# Substitutions in a minibinder against a DinB family protein

The target is a DinB family protein from unclassified Chloroflexota, possibly a single domain of it.

Target sequence: MPSPLPPASEAWRNSITARITAINDMLDMAAADLTLEQMNHVERKGVLPIAFSLIHVVGGQDRNVSRFITRTPSLWESGDWKRKVGLVGEPPMRGTPMADAEKIRFGNADAWRGYQAAVFAKTENALANAPLEVFDRDAFDGKRPDDLKGGFLAMLVPSGTIRVREIIEAYIFQHAARHLGEIEHARALVGLGGLS

Starting binder sequence: SYEFYDSLRKKIKNAKNKGPYSFYLNLFIMMSMLEAFYVRYLEEKGINIDDPKIMEKIQQKSYEKALDYLKEHFDDDDFDFDFDDFDFDDIL

Backbone model:
Amino acid sequence: MPSPLPPASEAWRNSITARITAINDMLDMAAADLTLEQMNHVERKGVLPIAFSLIHVVGGQDRNVSRFITRTPSLWESGDWKRKVGLVGEPPMRGTPMADAEKIRFGNADAWRGYQAAVFAKTENALANAPLEVFDRDAFDGKRPDDLKGGFLAMLVPSGTIRVREIIEAYIFQHAARHLGEIEHARALVGLGGLS
Amino acid sequence: SYEFYDSLRKKIKNAKNKGPYSFYLNLFIMMSMLEAFYVRYLEEKGINIDDPKIMEKIQQKSYEKALDYLKEHFDDDDFDFDFDDFDFDDIL
Repeated sequence: MPSPLPPASEAWRNSITARITAINDMLDMAAADLTLEQMNHVERKGVLPIAFSLIHVVGGQDRNVSRFITRTPSLWESGDWKRKVGLVGEPPMRGTPMADAEKIRFGNADAWRGYQAAVFAKTENALANAPLEVFDRDAFDGKRPDDLKGGFLAMLVPSGTIRVREIIEAYIFQHAARHLGEIEHARALVGLGGLS
Repeated sequence: SYEFYDSLRKKIKNAKNKGPYSFYLNLFIMMSMLEAFYVRYLEEKGINIDDPKIMEKIQQKSYEKALDYLKEHFDDDDFDFDFDDFDFDDIL
């Protein structure tokens, strides 16, 4: 067997935890002052509502933490959150058609903030407290996907084993950080400032 | 210590308008991406990054490269980040 990469370190864990905590704090700020009407506002066809951006990012974090770190059902699945949030539509996934994404609405803004807070608490606890060897696991159990075209994950790991730690870098941190810009723009459309 | 990320977190939270917010958020994103590449580069060379001084150097280099890149490219109409343009052996 070729020599493996070094195991994940506490220095790495502390860095990614600080970065994800910062992004989660910014997402909490983004959602804190939104009314239900603002979350659901569609400016025009082809412009997705803030509700889409929120469930896309936070639901994605929930699924990735649950699949790759805790190996438990997502909070969305186990906590009856579709009913509590009053979600119209389905949580978006990779490849979700625009027509389905445009239908996404929340029925309860405070329930949404409750789901978001629960996801962030689970994520931050899992990052800080999981055994370090969790982050070294092969994320795909030897079955690396062949369709990872052109994304940050593919650039960071062009070939070979993708570890859980690279999933966290790409699909949890970088994904959330990039979509914060989209949320800031959408807030301006409903008459709010950005996260300033 | 993670002073660069904490400083950027505070600047992002305190930004009063979209200009400074967008720049600091992109700096935060790019610094994090470059950190991941530096860590991978050093790990492939068998270097232990659990030393806080090594991690601090990674973060300082990532910050400097991200800042230089954004100062040059942030206002470009077709901003396109290309990691093939970065050389990570300057950490050695």

All structures and binding effects described here are computed, and none has been measured in an experiment.

## Design 1: R9L and M33I

Binder Arg9, in helix 1, lies against target Ala22 and Met26 and forms a salt bridge with Asp25. Binder Met33, in helix 2, touches target Phe152 and Gln174.

Predicted binding is essentially unchanged, so the starting design remains the parent sequence. Leu9 keeps the nonpolar contacts without the salt bridge, and Ile33 adds target Phe173. The bridge may be dispensable, or the effects may cancel.

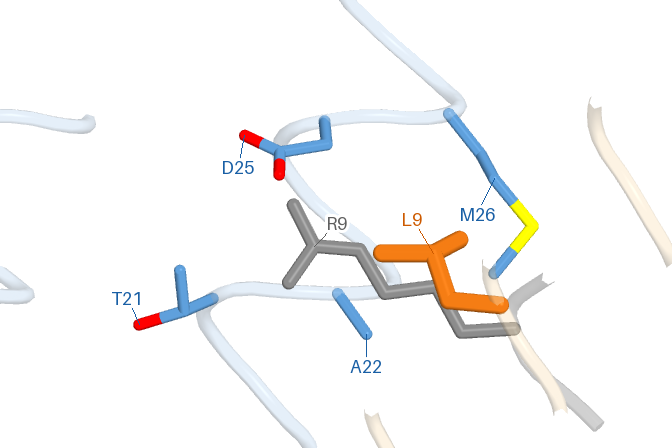
R9L near target Ala22, Asp25 and Met26, with the old side chain gray, the new one orange and target residues blue. Here and below, any dashes link polar atoms that lie close in one sampled model; only those that persist from model to model count as bonds in the text.

## Design 2: Y2F and M55Q

Near the binder's N-terminus, Tyr2 hydrogen-bonds to the backbone of target Ala11 and rests on Asn14 and Ser15. Binder Met55, in helix 3, also touches Ala11.

Computed binding holds about level, and neither substitution is kept. Phe2 lacks the hydroxyl needed for the hydrogen bond but adds target Ala18, while Gln55 still meets Ala11. The ring may matter more than its hydroxyl.

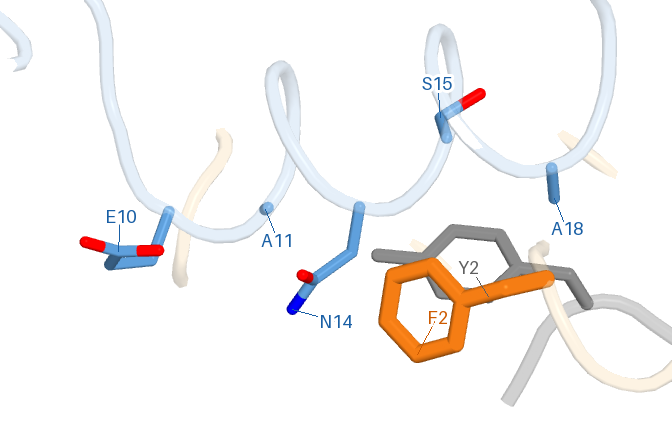
Y2F beside target Ala11, Asn14, Ser15 and Ala18.

## Design 3: I29Y and D50R

Binder Ile29, in helix 2, sits against target Ala177. Asp50, in a binder loop, touches target Ser9 and hydrogen-bonds to the backbone of Glu10 and Ala11.

This design is a poorer predicted binder and is set aside. Tyr29 adds target Gln174, but Arg50 retains only Ser9. A carboxylate can accept hydrogen bonds from backbone NH groups and arginine's side chain cannot, which may explain the decline.

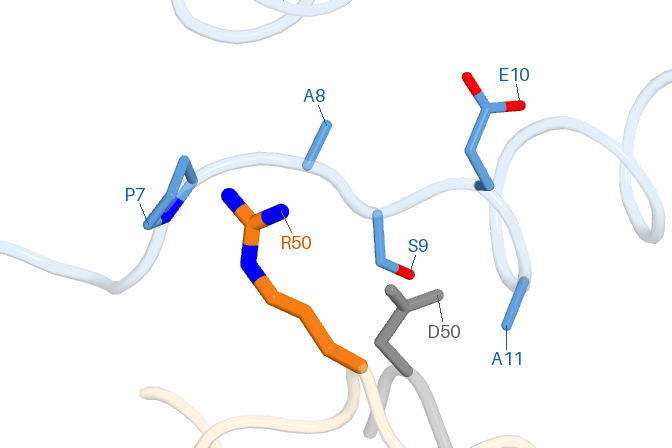
D50R beside target Ser9, Glu10 and Ala11.

## Design 4: Y5W and E35M

Both binder residues meet target Arg19: Tyr5 leans on it from helix 1, and Glu35 forms a salt bridge from helix 2 while hydrogen-bonding to target Ser15.

The modelled interface deteriorates, so the parent sequence stands. Trp5 adds target Ala18, but Met35 only grazes Ser15, and binder Ser32 and Gln59 also lose hydrogen bonds. Disruption of this polar network is a plausible cause, though the tryptophan may contribute.

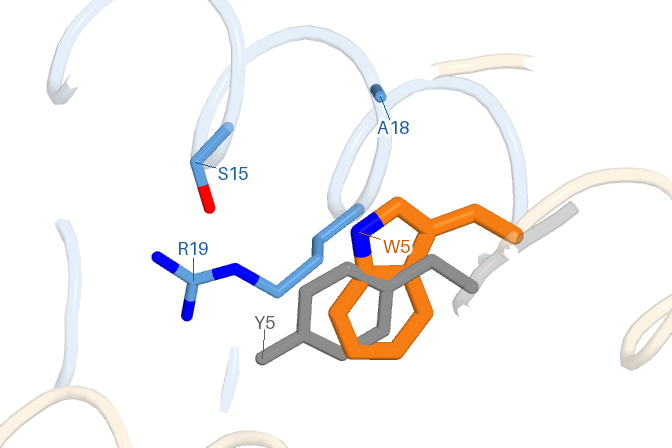
Y5W near target Ser15, Ala18 and Arg19.

## Design 5: R9K and R40K

Binder Arg9 pairs with target Asp25. Binder Arg40, in helix 2, lies across target Leu156 and Val157 and pairs with Glu166, close to the like-charged Arg163.

There is no clear change in predicted binding, and the arginines stay. The lysines preserve both salt bridges while losing touch with target Met26 and Val157. Keeping the charges appears to be enough here.

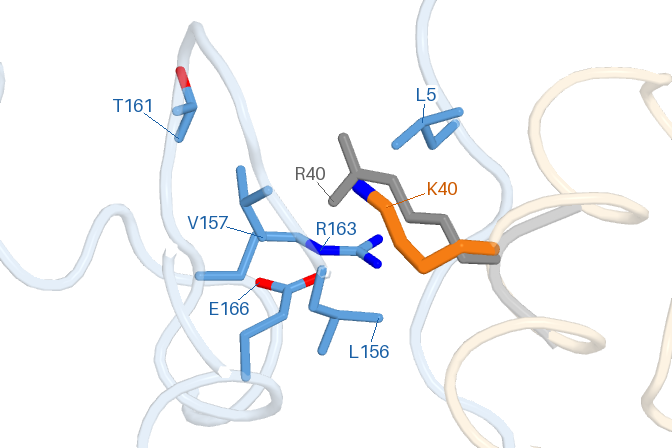
R40K among target Leu156, Val157, Arg163 and Glu166.

## Design 6: K16L and D50L

Lys16, in a binder loop, only brushes target Ser196, while binder Asp50 bonds to the target backbone at Glu10 and Ala11.

Computed binding goes down, and the pair is dropped. Leu16 finds a hydrophobic partner in target Met29, but Leu50 touches only Ser9. The added contact probably cannot offset the missing hydrogen bonds.

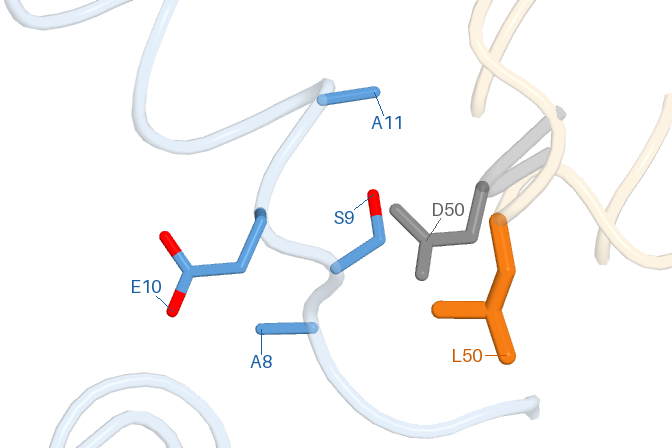
D50L next to target Ser9, Glu10 and Ala11.

## Design 7: Y2R and S32Y

Binder Tyr2 covers target Asn14 and Ser15. The small binder Ser32, in helix 2, hydrogen-bonds to target Arg19 and touches Phe173.

The result is expected to be a much weaker binder and is discarded. Arg2 makes no lasting contact, and Tyr32 meets Arg19 and Phe173 without the hydrogen bond. Losing the ring at position 2, crowding position 32, or both could be responsible.

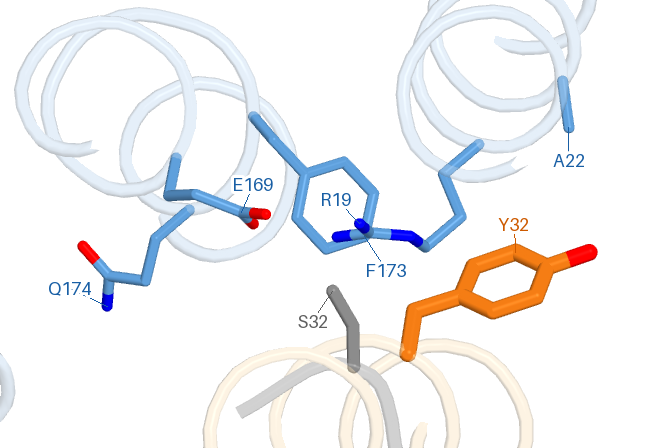
S32Y near target Arg19 and Phe173.

## Design 8: I29F and D50M

Binder Ile29 contacts target Ala177, and binder Asp50 holds the backbone of target Glu10 and Ala11.

Predicted binding is weaker, leaving the parent sequence in place. Phe29 adds target Gln174, and Met50 rests on Pro7 and Ser9 without hydrogen bonds. The lost aspartate is again a likely cause, although an aromatic ring at position 29 could also be a poor fit.

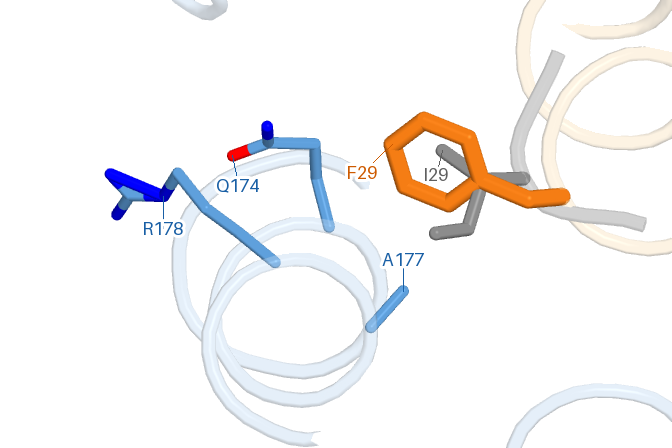
I29F beside target Gln174, Ala177 and Arg178.

## Design 9: A36D and F37L

These neighbors in binder helix 2 face a largely hydrophobic patch. Ala36 touches target Leu156, and Phe37 spans Phe152, Met155 and Leu156.

The modelled interface improves, and this design becomes the parent sequence. Asp36 forms a salt bridge with target Arg19 and contacts Phe152, Leu156 and Glu169, despite sharing the glutamate's charge. Leu37 keeps only Leu156. The new charge pair may help, or the smaller leucine may let the helix settle; the two effects cannot be separated.

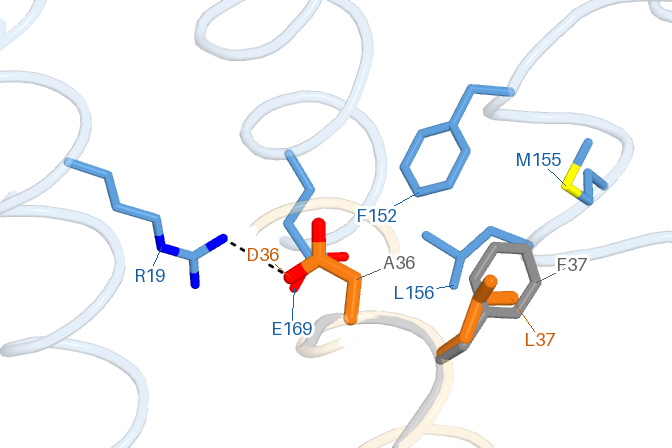
A36D and F37L with target Arg19, Phe152, Met155, Leu156 and Glu169.

## Design 10: R9A

In the new parent sequence, binder Arg9 touches target Ala22 and Met26 but no longer engages Asp25.

Computed binding goes up, and R9A is carried forward. Ala9 hardly reaches either residue, while binder Lys13 now contacts target Met26. The contacts explain little, but alanine favors helices, and it may leave room that arginine, lysine and leucine would fill.

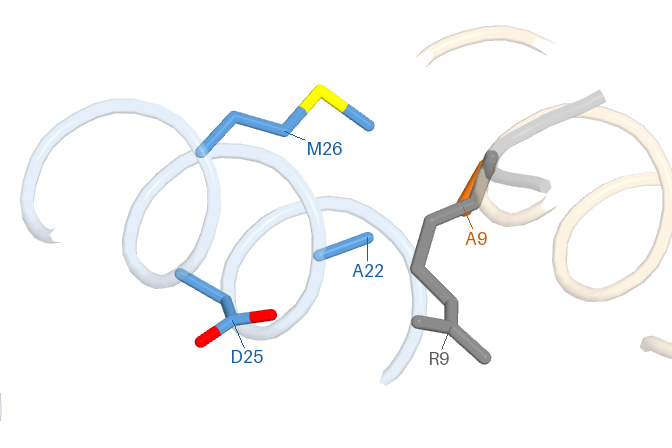
R9A facing target Ala22, Asp25 and Met26.

## Design 11: A9H and R40F

Binder Ala9 sits lightly by target Ala22 and Met26, while binder Arg40 touches Leu156 and Val157 and pairs with Glu166.

Predicted binding is far weaker, and the parent sequence is retained. The binder cannot be placed reliably, so its contacts are unknown. Phenylalanine cannot replace the salt bridge, which lysine preserved, but histidine may share the blame.

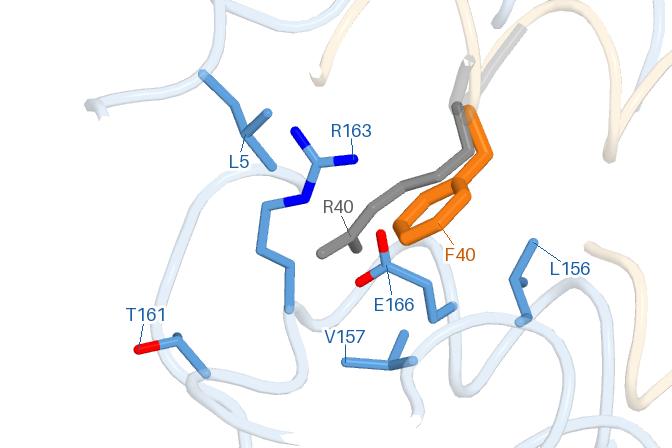
R40F laid onto the earlier design's pose, near target Leu156, Val157, Arg163 and Glu166.

## Design 12: Y21F and I29T

In binder helix 2, Tyr21 rests on target Glu184. Binder Ile29 touches target Ala177, and its backbone hydrogen-bonds to Gln174.

The pair gives a much poorer predicted binder and is not adopted. No dependable binding geometry emerges. Threonine shrinks a hydrophobic side chain and makes it polar, which could loosen the fit at Ala177, though the loss of the tyrosine hydroxyl is not ruled out.

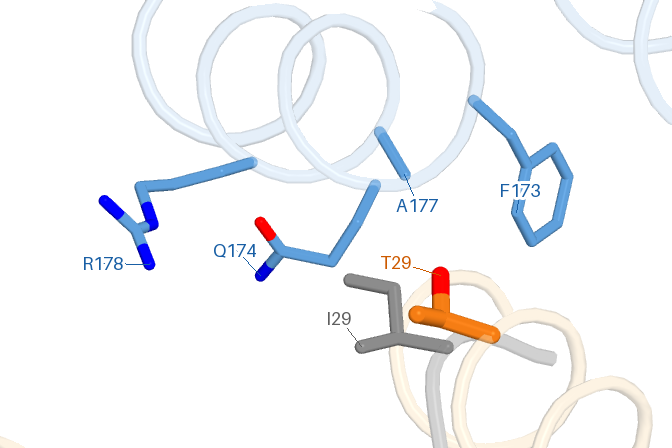
I29T near target Phe173, Gln174, Ala177 and Arg178.

## Design 13: I12T and I29T

Binder Ile12, in helix 1, meets target Met26, and binder Ile29 meets Ala177.

Computed binding goes down sharply, so both isoleucines remain. The binder's position is again uncertain. I29T is common to this design and the previous one, which casts suspicion on it, but Thr12 also brings a hydroxyl to a hydrophobic contact.

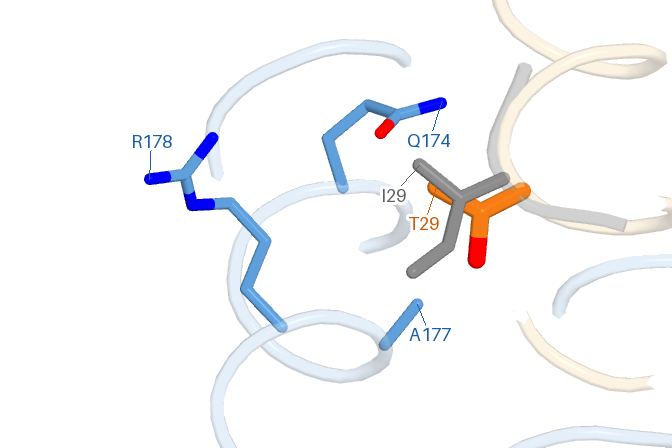
I29T laid onto the earlier design's pose, beside target Gln174, Ala177 and Arg178.

## Design 14: Y2N and R40F

In this parent sequence, binder Tyr2 lies on target Ala18, and binder Arg40 keeps its salt bridge to Glu166.

The modelled interface deteriorates severely, and neither substitution is kept. There is no trustworthy arrangement to inspect. The design removes both the ring at position 2 and the charge at position 40, and each loss has already accompanied a steep decline, so either could account for it.

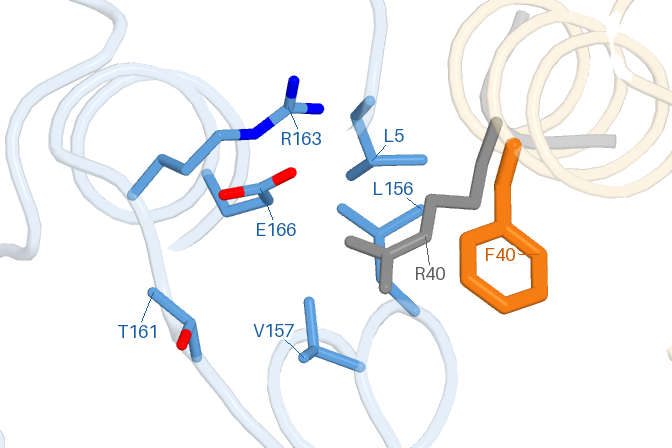
R40F laid onto the earlier design's pose, among target Leu156, Val157, Arg163 and Glu166.

## Design 15: D50L

Binder Asp50, which touches target Ser9 and bonds to the backbone of Glu10 and Ala11, is now replaced on its own.

Predicted binding is much weaker, and the aspartate stays. Although the complex is too uncertain to show new contacts, this loss can be assigned to a single substitution. Together with the earlier replacements, it suggests that the carboxylate anchors the binder loop.

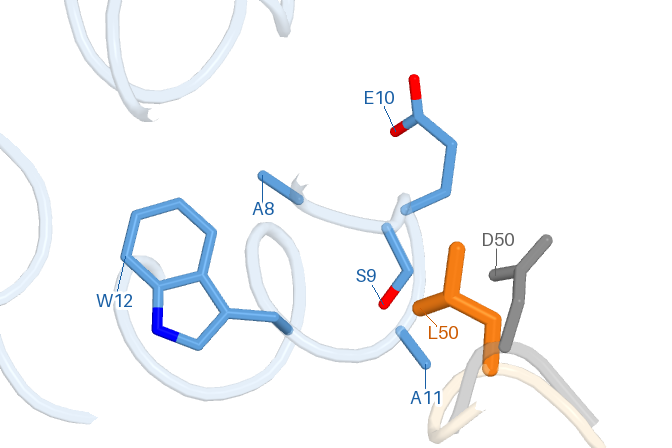
D50L laid onto the earlier design's pose, beside target Ser9, Glu10, Ala11 and Trp12.

## Design 16: Y21F and M55F

Binder Tyr21 touches target Glu184, and binder Met55 touches target Ala11.

This design is expected to be a stronger binder, and both substitutions are kept. Phe21 contacts target Leu180, Glu184 and Leu195, while Phe55 spreads over Ala11, Trp12 and Ser15. Broader packing at either site probably helps, even though binder Asp36 loses its salt bridge to Arg19. Y21F is tolerated here, which points further toward I29T as the problem in design 12.

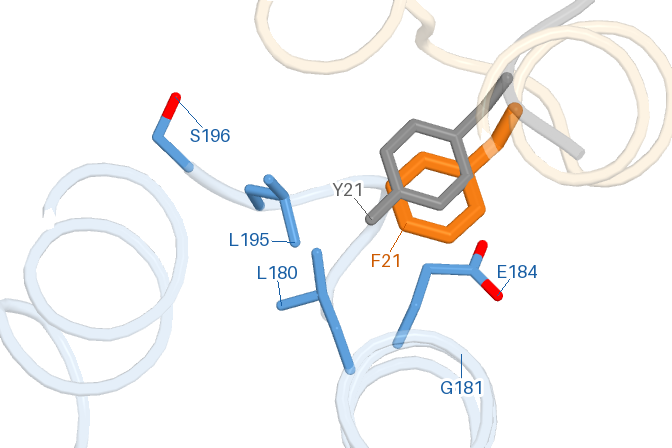
Y21F near target Leu180, Glu184 and Leu195.

## The resulting binder

Design 16 is the best overall, carrying R9A, Y21F, A36D, F37L and M55F. Its interface is modelled with confidence, and predicted binding is far stronger than at the start.

Final binder sequence: SYEFYDSLAKKIKNAKNKGPFSFYLNLFIMMSMLEDLYVRYLEEKGINIDDPKIFEKIQQKSYEKALDYLKEHFDDDDFDFDFDDFDFDDIL

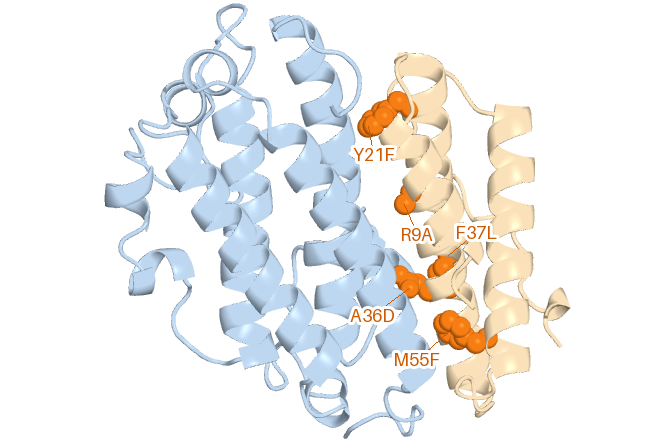
The whole final complex, with the target pale blue, the binder pale orange and side chains that differ from the start as orange spheres.

## What this target wants from a binder

The predictions favor a hydrophobic face along binder helix 2: Phe21 and Leu25 at target Leu180, Phe28 at Ile23 and Phe173, Ile29 at Ala177, Met33 at Phe152, and Leu37 at Leu156. Binder Ile12 extends this face to target Met26. Aromatic rings at binder positions 2 and 55 suit the target surface from Ala11 to Ser15.

Around that face, the models favor specific polar partners. The best supported is binder Asp50 against the target backbone at Ala11. Binder Glu35 pairs with target Arg19, and a positive side chain at binder position 40 pairs with Glu166. Binder Lys13 and Glu43, never varied, form salt bridges with target Asp25 and with Arg163 and Arg165, respectively. Alanine is preferred at binder position 9, and Asp36 is favored in combination with Leu37.

Above all, the predictions argue against replacing binder Asp50 with a hydrophobic or positive residue. On the less certain evidence of paired substitutions, they also discourage threonine or an aromatic ring at position 29, a bulky residue at 32, removing the charge at 35 or 40, and removing the ring at 2.